Substitutions in a minibinder against a bacterial nucleotidase

The starting design is an 86-residue minibinder that rests two helices against a bacterial nucleotidase.

Target sequence: MSRIVIVDIDNCIANVNKALKDKGYRTDIYPSPVPSRLFDDGSIFKNAEPMKSVIENIEGIIDDKKDMCMFLTSRPNKKHISSEITRQWINEHTPFTFPFYFTDGVPKGEVIRKVFSDKAIREYEWIIFDDSPHEIISYLNLKNDINVDMEIYIPAWEYNSHIDVGKKI

Starting design: SLEYQQDRILRAIHQLKLWLRAGIKHDALDAAEDSLRKIREELARGRAIANGNPDHIKALNEYQRERDRLAEIVKEKIAEQERRAQ

A model of the two together, with the target as the first chain:
């Protein structure tokens, strides 16, 4: 059975939480209570440190010759600079050559139903990497609604420590 | 090394082929365009590494032709999407 791999960026492979904490914002709760304008110049994204242990775990789990892989991110797609910063960051810090998809505020389980028919979704094994509690719920809703084969890997953070489904990494 | 860069180009081309084959809806065409951009960047890095070596340039030109073929497929899918929206 062919596999589809969905990889989040922020707080999965890019340590945005550290960048926010360094500026004095709380990161033990989800979402971090930051003004939206904080992200406007892209510097938080550009300067985020790679989460090297998570990146290495993803490399060990995926088969990039057989798996269909995609970054799926809630980063803003409004400004060309933010999109370019994301692309440059991935190229600089990771070995990954995956395409990007921007959610535009849509929960990720729903994005997958926008991209694929329910029949097509059931034909794949799904591997998810995401730290966000509300996105994980969205994936679980998809998994349960259409009975899809799905494994969820969760980069460990304080705000997702209560989640007992999936595998912490 | 050039071998590493060739591997990156081929992996990026392969991912785009998988996306185009998967029976995806119209909303994935942005991802296909992003993949084409990524392959262009990887080819540019390869050409810089090759530094005019004719054997290396020949291989990179083969990859460029494959990217161009995939770009035409994406362009046609976008045109079909636009016709349906009318």
């Amino acid at each position: 059975m062919s596999r589809i791999v969905i990889v989040d960026i922020d707080n999965c492979i890019a340590n945005v939480n550290k960048a926010l904490k360094d500026k004095g914002y709380r990161t033990d709760i989800y979402p971090s209570p930051v003004p939206s304008r904080l992200f406007d110049d892209g510097s938080i994204f550009k300067n985020a440190e790679p989460m090297k242990s998570v990146i290495e775990n993803i490399e060990g789990i995926i088969d990039d010759k057989k798996d269909m892989c995609m970054f799926l991110t809630s980063r803003p797609n409004k400004k060309h600079i933010s999109s370019e910063i994301t692309r440059q960051w991935i190229n600089e810090h990771t070995p990954f050559t995956f395409p990007f998809y921007f959610t535009d505020g849509v929960p990720k389980g729903e994005v997958i139903r926008k991209v694929f028919s329910d029949k097509a979704i059931r034909e794949y094994e799904w591997i998810i990497f995401d730290d966000s509690p509300h996105e994980i719920i969205s994936y679980l809703n998809l998994k349960n609604d259409i009975n899809v084969d799905m494994e969820i890997y969760i980069p460990a953070w304080e705000y997702n420590s209560h989640i007992d489904v999936g595998k912490k990494i | 090394s050039l071998e590493y860069q060739q591997d990156r180009i081929l992996r990026a081309i392969h991912q785009l082929k998988l996306w185009l084959r998967a029976g995806i809806k119209h909303d994935a065409l942005d991802a296909a365009e992003d993949s084409l951009r990524k392959i262009r960047e990887e080819l540019a890095r390869g050409r810089a590494i090759a530094n005019g070596n004719p054997d290396h340039i020949k291989a990179l030109n083969e990859y460029q032709r494959e990217r161009d073929r995939l770009a035409e497929i994406v362009k046609e899918k976008i045109a079909e999407q636009e016709r349906r929206a009318q």

On the binder's first helix, Q15 hydrogen bonds to the target's backbone, while L18 and W19 lie against target M68. On the second, D34 and E41 form salt bridges with target R87. All structures and binding effects described here are computed, not measured.

Each candidate makes one substitution in the baseline, the best design so far, and is carried forward only if it improves on it. Substituted positions always belong to the binder.

Candidate 1 changes Q to A at position 5, a first-helix site with no steady target contact. The model says the interface remains about as strong, so the baseline stays. A5 makes no steady contact either. Binder I24 and K25 lose some contacts around target V115, apparently at little cost.

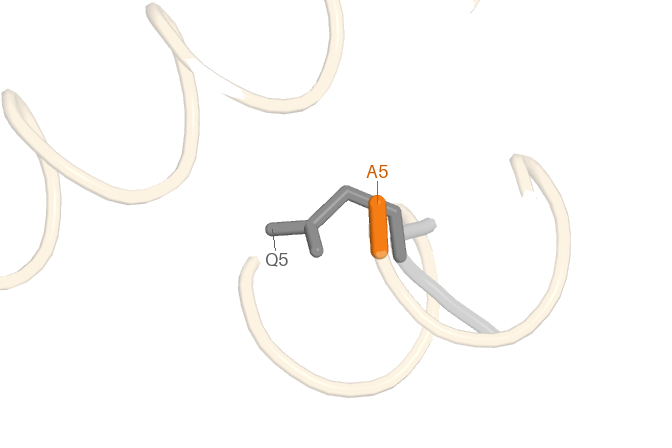
Q to A at position 5, with no target residue near enough to draw; close-ups show old side chains in gray, new ones in orange and target residues in blue. Each close-up shows one of several predicted models, with close polar atoms joined by dashes; a bond that most other predictions lack is treated as absent in the text.

Candidate 2 changes A to N at position 12, where the first helix grazes target T97. The predicted grip is looser than before, and the model cannot place the binder with confidence. A larger side chain may not fit this close to the target.

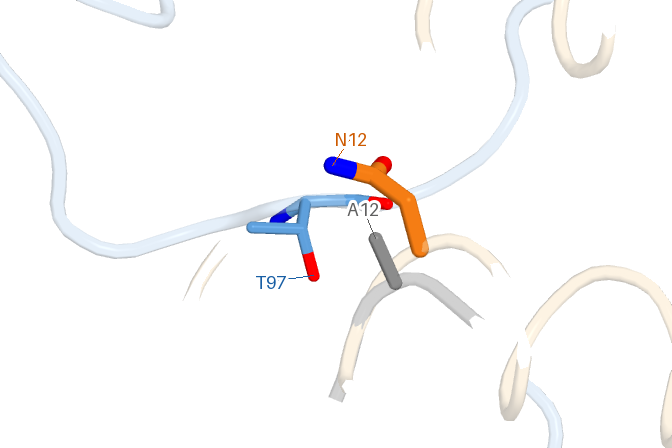
A to N at position 12, beside target T97.

Candidate 3 changes L to I at position 18, which rests on target M68. The interface is expected to become weaker, and no reliable pose emerges. Isoleucine is just as hydrophobic but branches nearer the backbone, so it may meet M68 less well or suit the helix less.

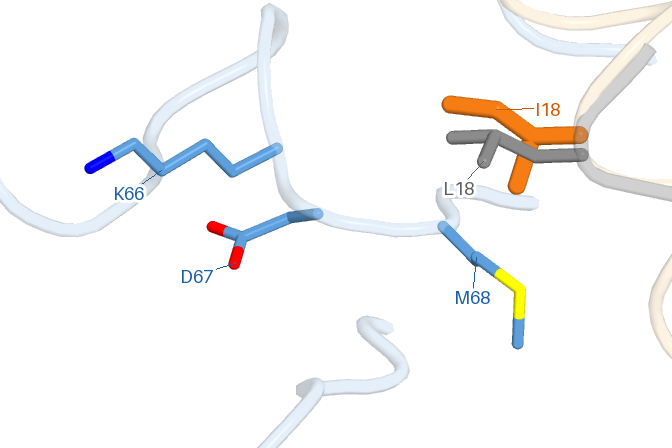
L to I at position 18, with target K66, D67 and M68.

Candidate 4 changes W to V at position 19. The tryptophan lies against target M68, M70, P99 and F116 and hydrogen bonds to the backbone of C69. Relative to the baseline, the predicted association weakens greatly, leaving the pose uncertain. Valine is probably too small to cover this hydrophobic patch, and its side chain cannot donate a hydrogen bond.

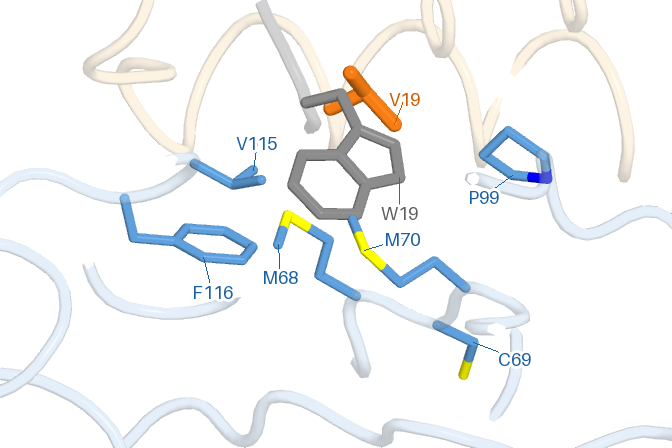
W to V at position 19, among target M68, C69, M70, P99 and F116.

Candidate 5 changes R to W at position 8, where arginine hydrogen bonds to the backbone of target P95 and leans on T97. The computed result is worse than the baseline, without a trustworthy pose. A rigid ring likely cannot reach the target loop's carbonyls as a long, flexible donor can.

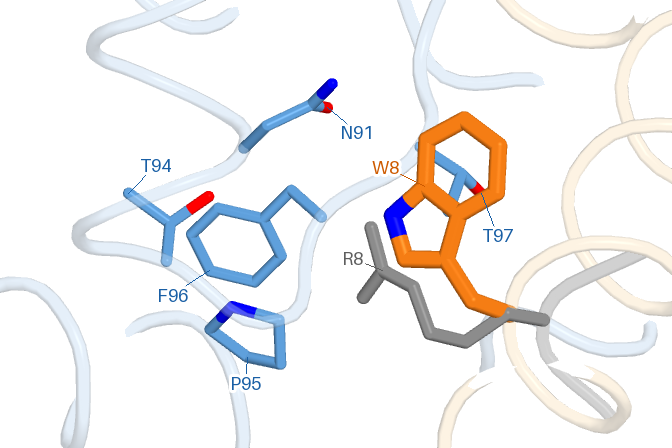
R to W at position 8, near target N91, P95 and T97.

Candidate 6 changes Q to M at position 15, whose amide hydrogen bonds to the backbone of target D64, D67 and C69. Predicted affinity falls sharply, and the model finds no convincing placement. Methionine is similar in length but lacks the amide, which probably leaves those backbone groups without a partner.

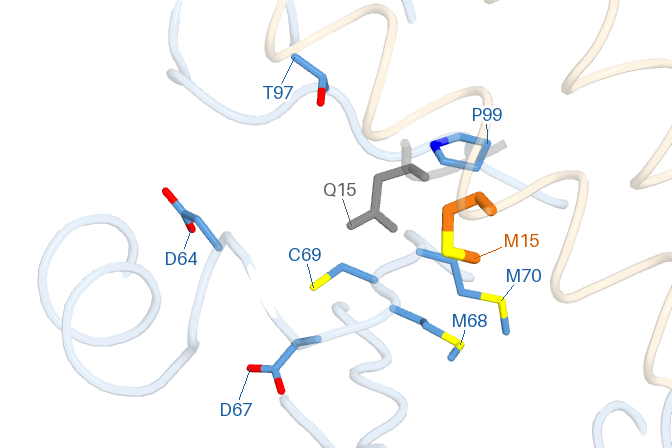
Q to M at position 15, facing target D64, D67 and C69.

Candidate 7 changes R to Y at position 45, on the second helix, just brushing target N91. The model says the interface weakens, and it gives no dependable pose. So faint an original contact does not explain the loss.

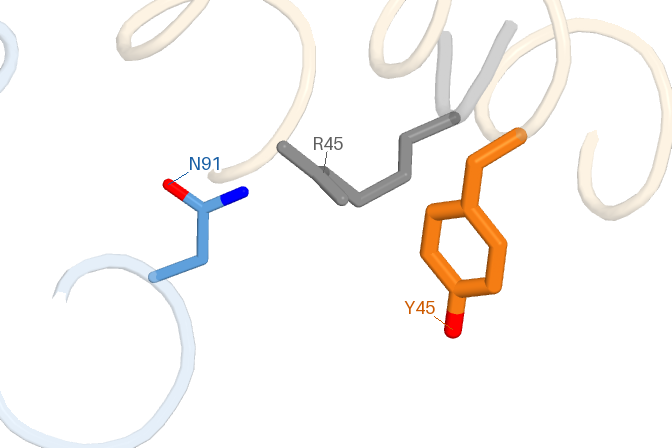
R to Y at position 45, beside target N91.

Candidate 8 changes K to M at position 38, where the second-helix lysine hydrogen bonds to target N91 and lies on T97. The predicted grip is much tighter, and this becomes the baseline. M38 gives up the hydrogen bond, keeps T97 and adds target F100. Elsewhere, binder R8 bonds to the backbone of target F96, A12 bonds through its backbone to T97, and K25 pairs with E123, while I24 leaves V115 and F116. An uncharged chain likely suits this partly hydrophobic surface better than lysine, especially with positive target R87 nearby.

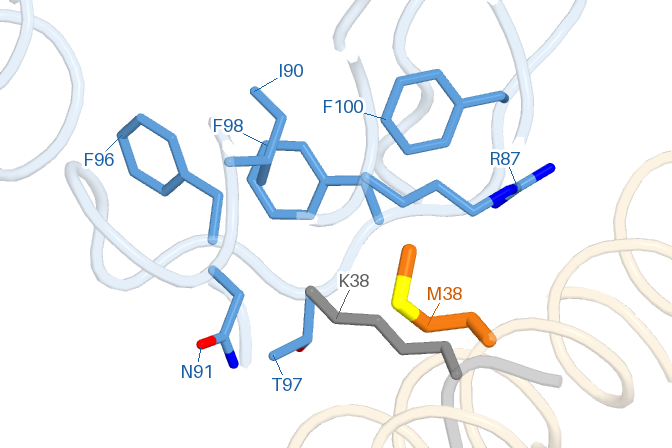
K to M at position 38, with target R87, N91, T97 and F100.

Candidate 9 changes A to I at position 12, which now sits against target T97 and bonds to it through the backbone. The interface is expected to become much weaker. I12 still touches T97, but the hydrogen bond disappears, the binder shifts, and its R8 loses the backbone of target T94 and F96. Together with the asparagine result, this suggests little room here, whatever the polarity.

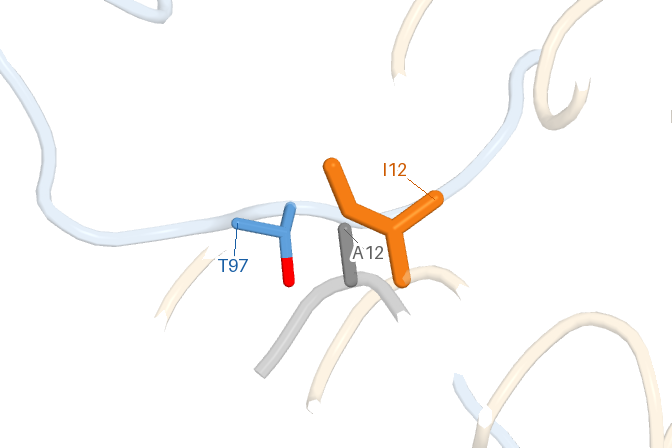
A to I at position 12, beside target T97.

Candidate 10 changes Q to V at position 15, where glutamine still bonds to the backbone of target D64, D67 and C69. Relative to the baseline, the modelled association is far weaker, with no reliable pose. Valine and methionine differ in shape but both lack the amide, pointing to hydrogen bonding as this position's job.

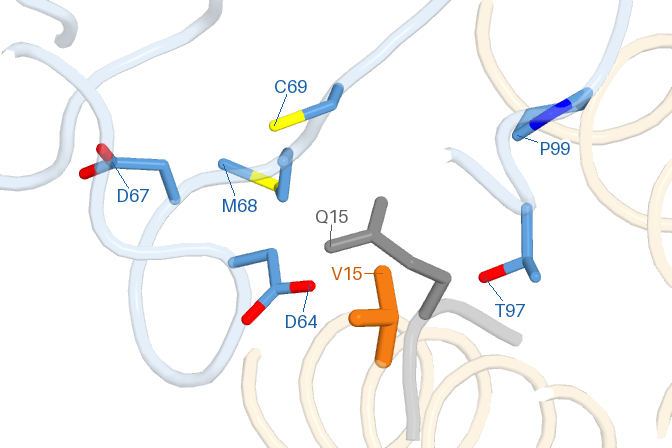
Q to V at position 15, overlaid on the earlier design's pose, with target D64, D67 and C69.

Candidate 11 changes N to D at position 53, in a binder loop with no steady target contact. The prediction comes out far worse than the baseline. D53 also stays clear of the target, yet binder R8 loses target F96, L18 loses K66 and W19 loses I4, with some new packing elsewhere. The added charge may act indirectly, but the contacts do not reveal how.

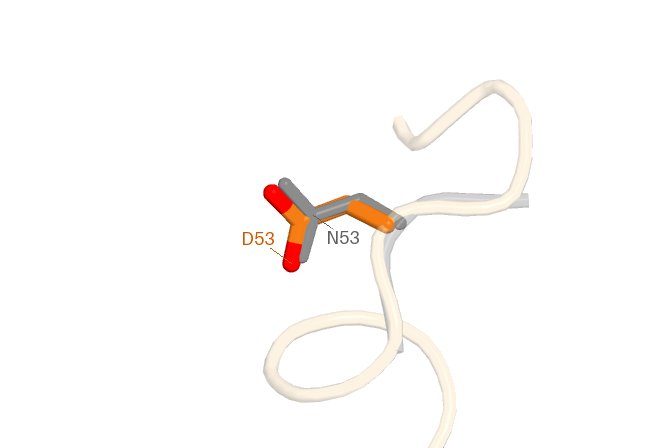
N to D at position 53, with the old binder overlaid on the new pose and no target residue near enough to draw.

Candidate 12 changes H to Y at position 26. At the end of the first helix, the histidine rests on target A120 and Y124 and hydrogen bonds to Y124. Predicted affinity drops steeply. Y26 lies against target K114 and V115 instead, and neighboring binder K25 loses its salt bridge to E123. The larger ring probably cannot occupy the histidine's niche.

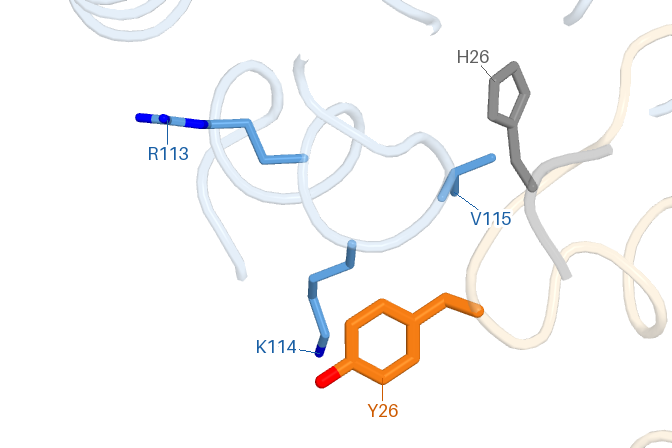
Position 26 changed from H to Y, with the old binder overlaid on the new pose, near target R113, K114 and V115.

Candidate 13 changes E to H at position 41, which forms a salt bridge with target R87. The model says the interface holds about level, so the baseline stays. H41 lies against target R87 and Q88. Either this packing compensates or the salt bridge contributes little, as is common for exposed charge pairs.

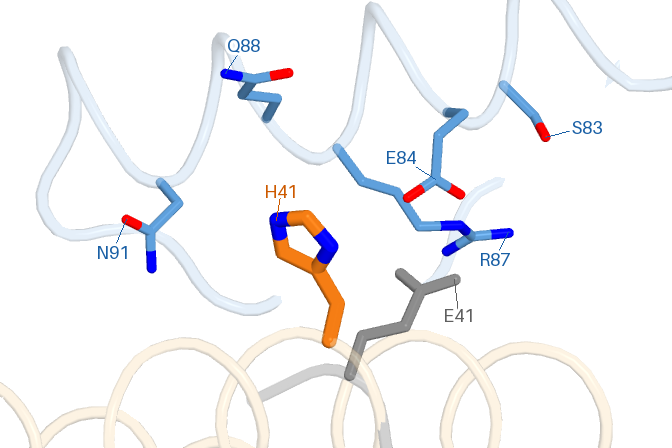
E to H at position 41, with target R87 and Q88.

Candidate 14 changes S to W at position 35, on the second helix, in light contact with target P99. The predicted grip is much looser. W35 spreads over the target from T97 to F100, but the pose shifts, and binder R8 and R11 lose hydrogen bonds to the backbone of target T94, P95 and F96. The ring seems to act as a wedge, gaining local contact at the expense of the wider fit.

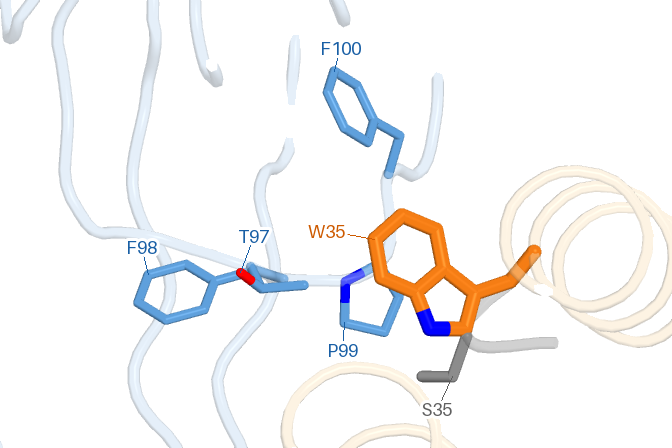
S to W at position 35, against target T97, F98, P99 and F100.

Candidate 15 changes K to F at position 17, a first-helix site without steady target contact. The interface is expected to become stronger, and this is the new baseline. F17 has no steady contact either, but binder R11 now meets target T97, L16 meets P99 and M38 meets Y101. Meanwhile, A12 loses its hydrogen bond to T97, L18 leaves K66 and W19 leaves P99. The phenylalanine may alter how the helix sits, though the contacts leave the cause open.

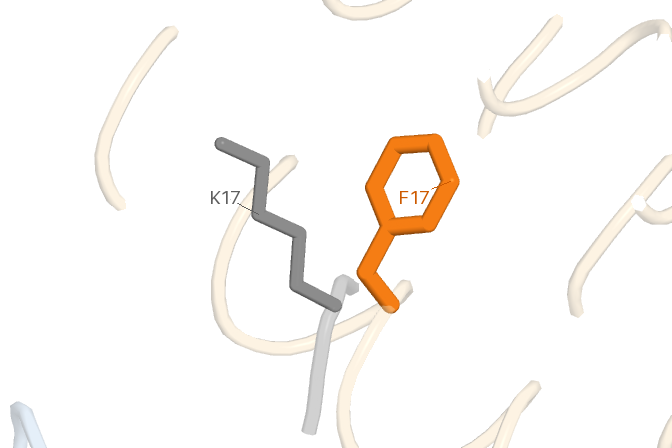
K to F at position 17, with no target residue near enough to draw.

Candidate 16 changes Y to H at position 4, which skims target T94 and P95. Relative to the baseline, the predicted association is essentially unchanged, and the substitution is not kept. H4 makes no steady contact, and binder Q5 loses a hydrogen bond to target N91. This end of the helix appears to contribute little.

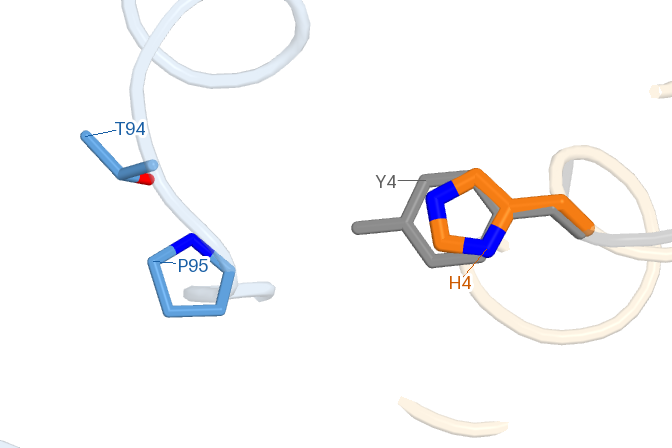
Y to H at position 4, near target T94 and P95.

Candidate 17 changes H to R at position 14, where histidine lies on target K65 and hydrogen bonds to its backbone. Predicted affinity is roughly maintained, so the baseline stays. R14 only grazes target D64 and K65, suggesting that the histidine's contacts are dispensable.

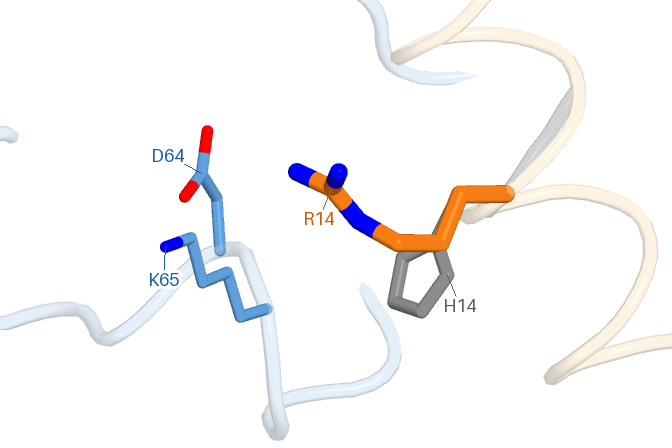
Position 14 changed from H to R, with target D64 and K65.

The best design overall is candidate 15, carrying K to M at position 38 and K to F at position 17. Its interface is confidently modelled, and it is predicted to bind far better than the start.

Final design: SLEYQQDRILRAIHQLFLWLRAGIKHDALDAAEDSLRMIREELARGRAIANGNPDHIKALNEYQRERDRLAEIVKEKIAEQERRAQ

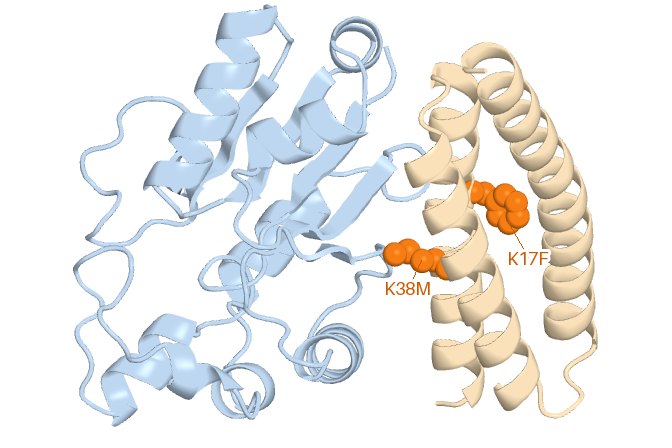
The final complex, with the target pale blue, the binder pale orange and the side chains that differ from the start as orange spheres.

Against this target, the predictions favor a first helix that combines hydrophobic cover with hydrogen bonds to exposed backbone. Binder W19 supplies a large ring for the patch around target M68, M70 and F116, with leucine preferred over isoleucine at position 18. Q15 supplies an amide for the backbone of target D64, D67 and C69, R8 a flexible donor for the T94 to F96 loop, and H26 a compact polar ring beside Y124. On the second helix, methionine is favored over lysine at position 38, near target F100 and Y101.

The predictions disfavor added bulk at binder positions 12 and 35 and nonpolar replacements at 15, while positions 4, 5, 14 and 41 tolerate the substitutions tried. They also favor F17, N53 and R45 over the alternatives tested, for reasons the contacts do not settle, so a residue with little or no target contact is not necessarily free to change.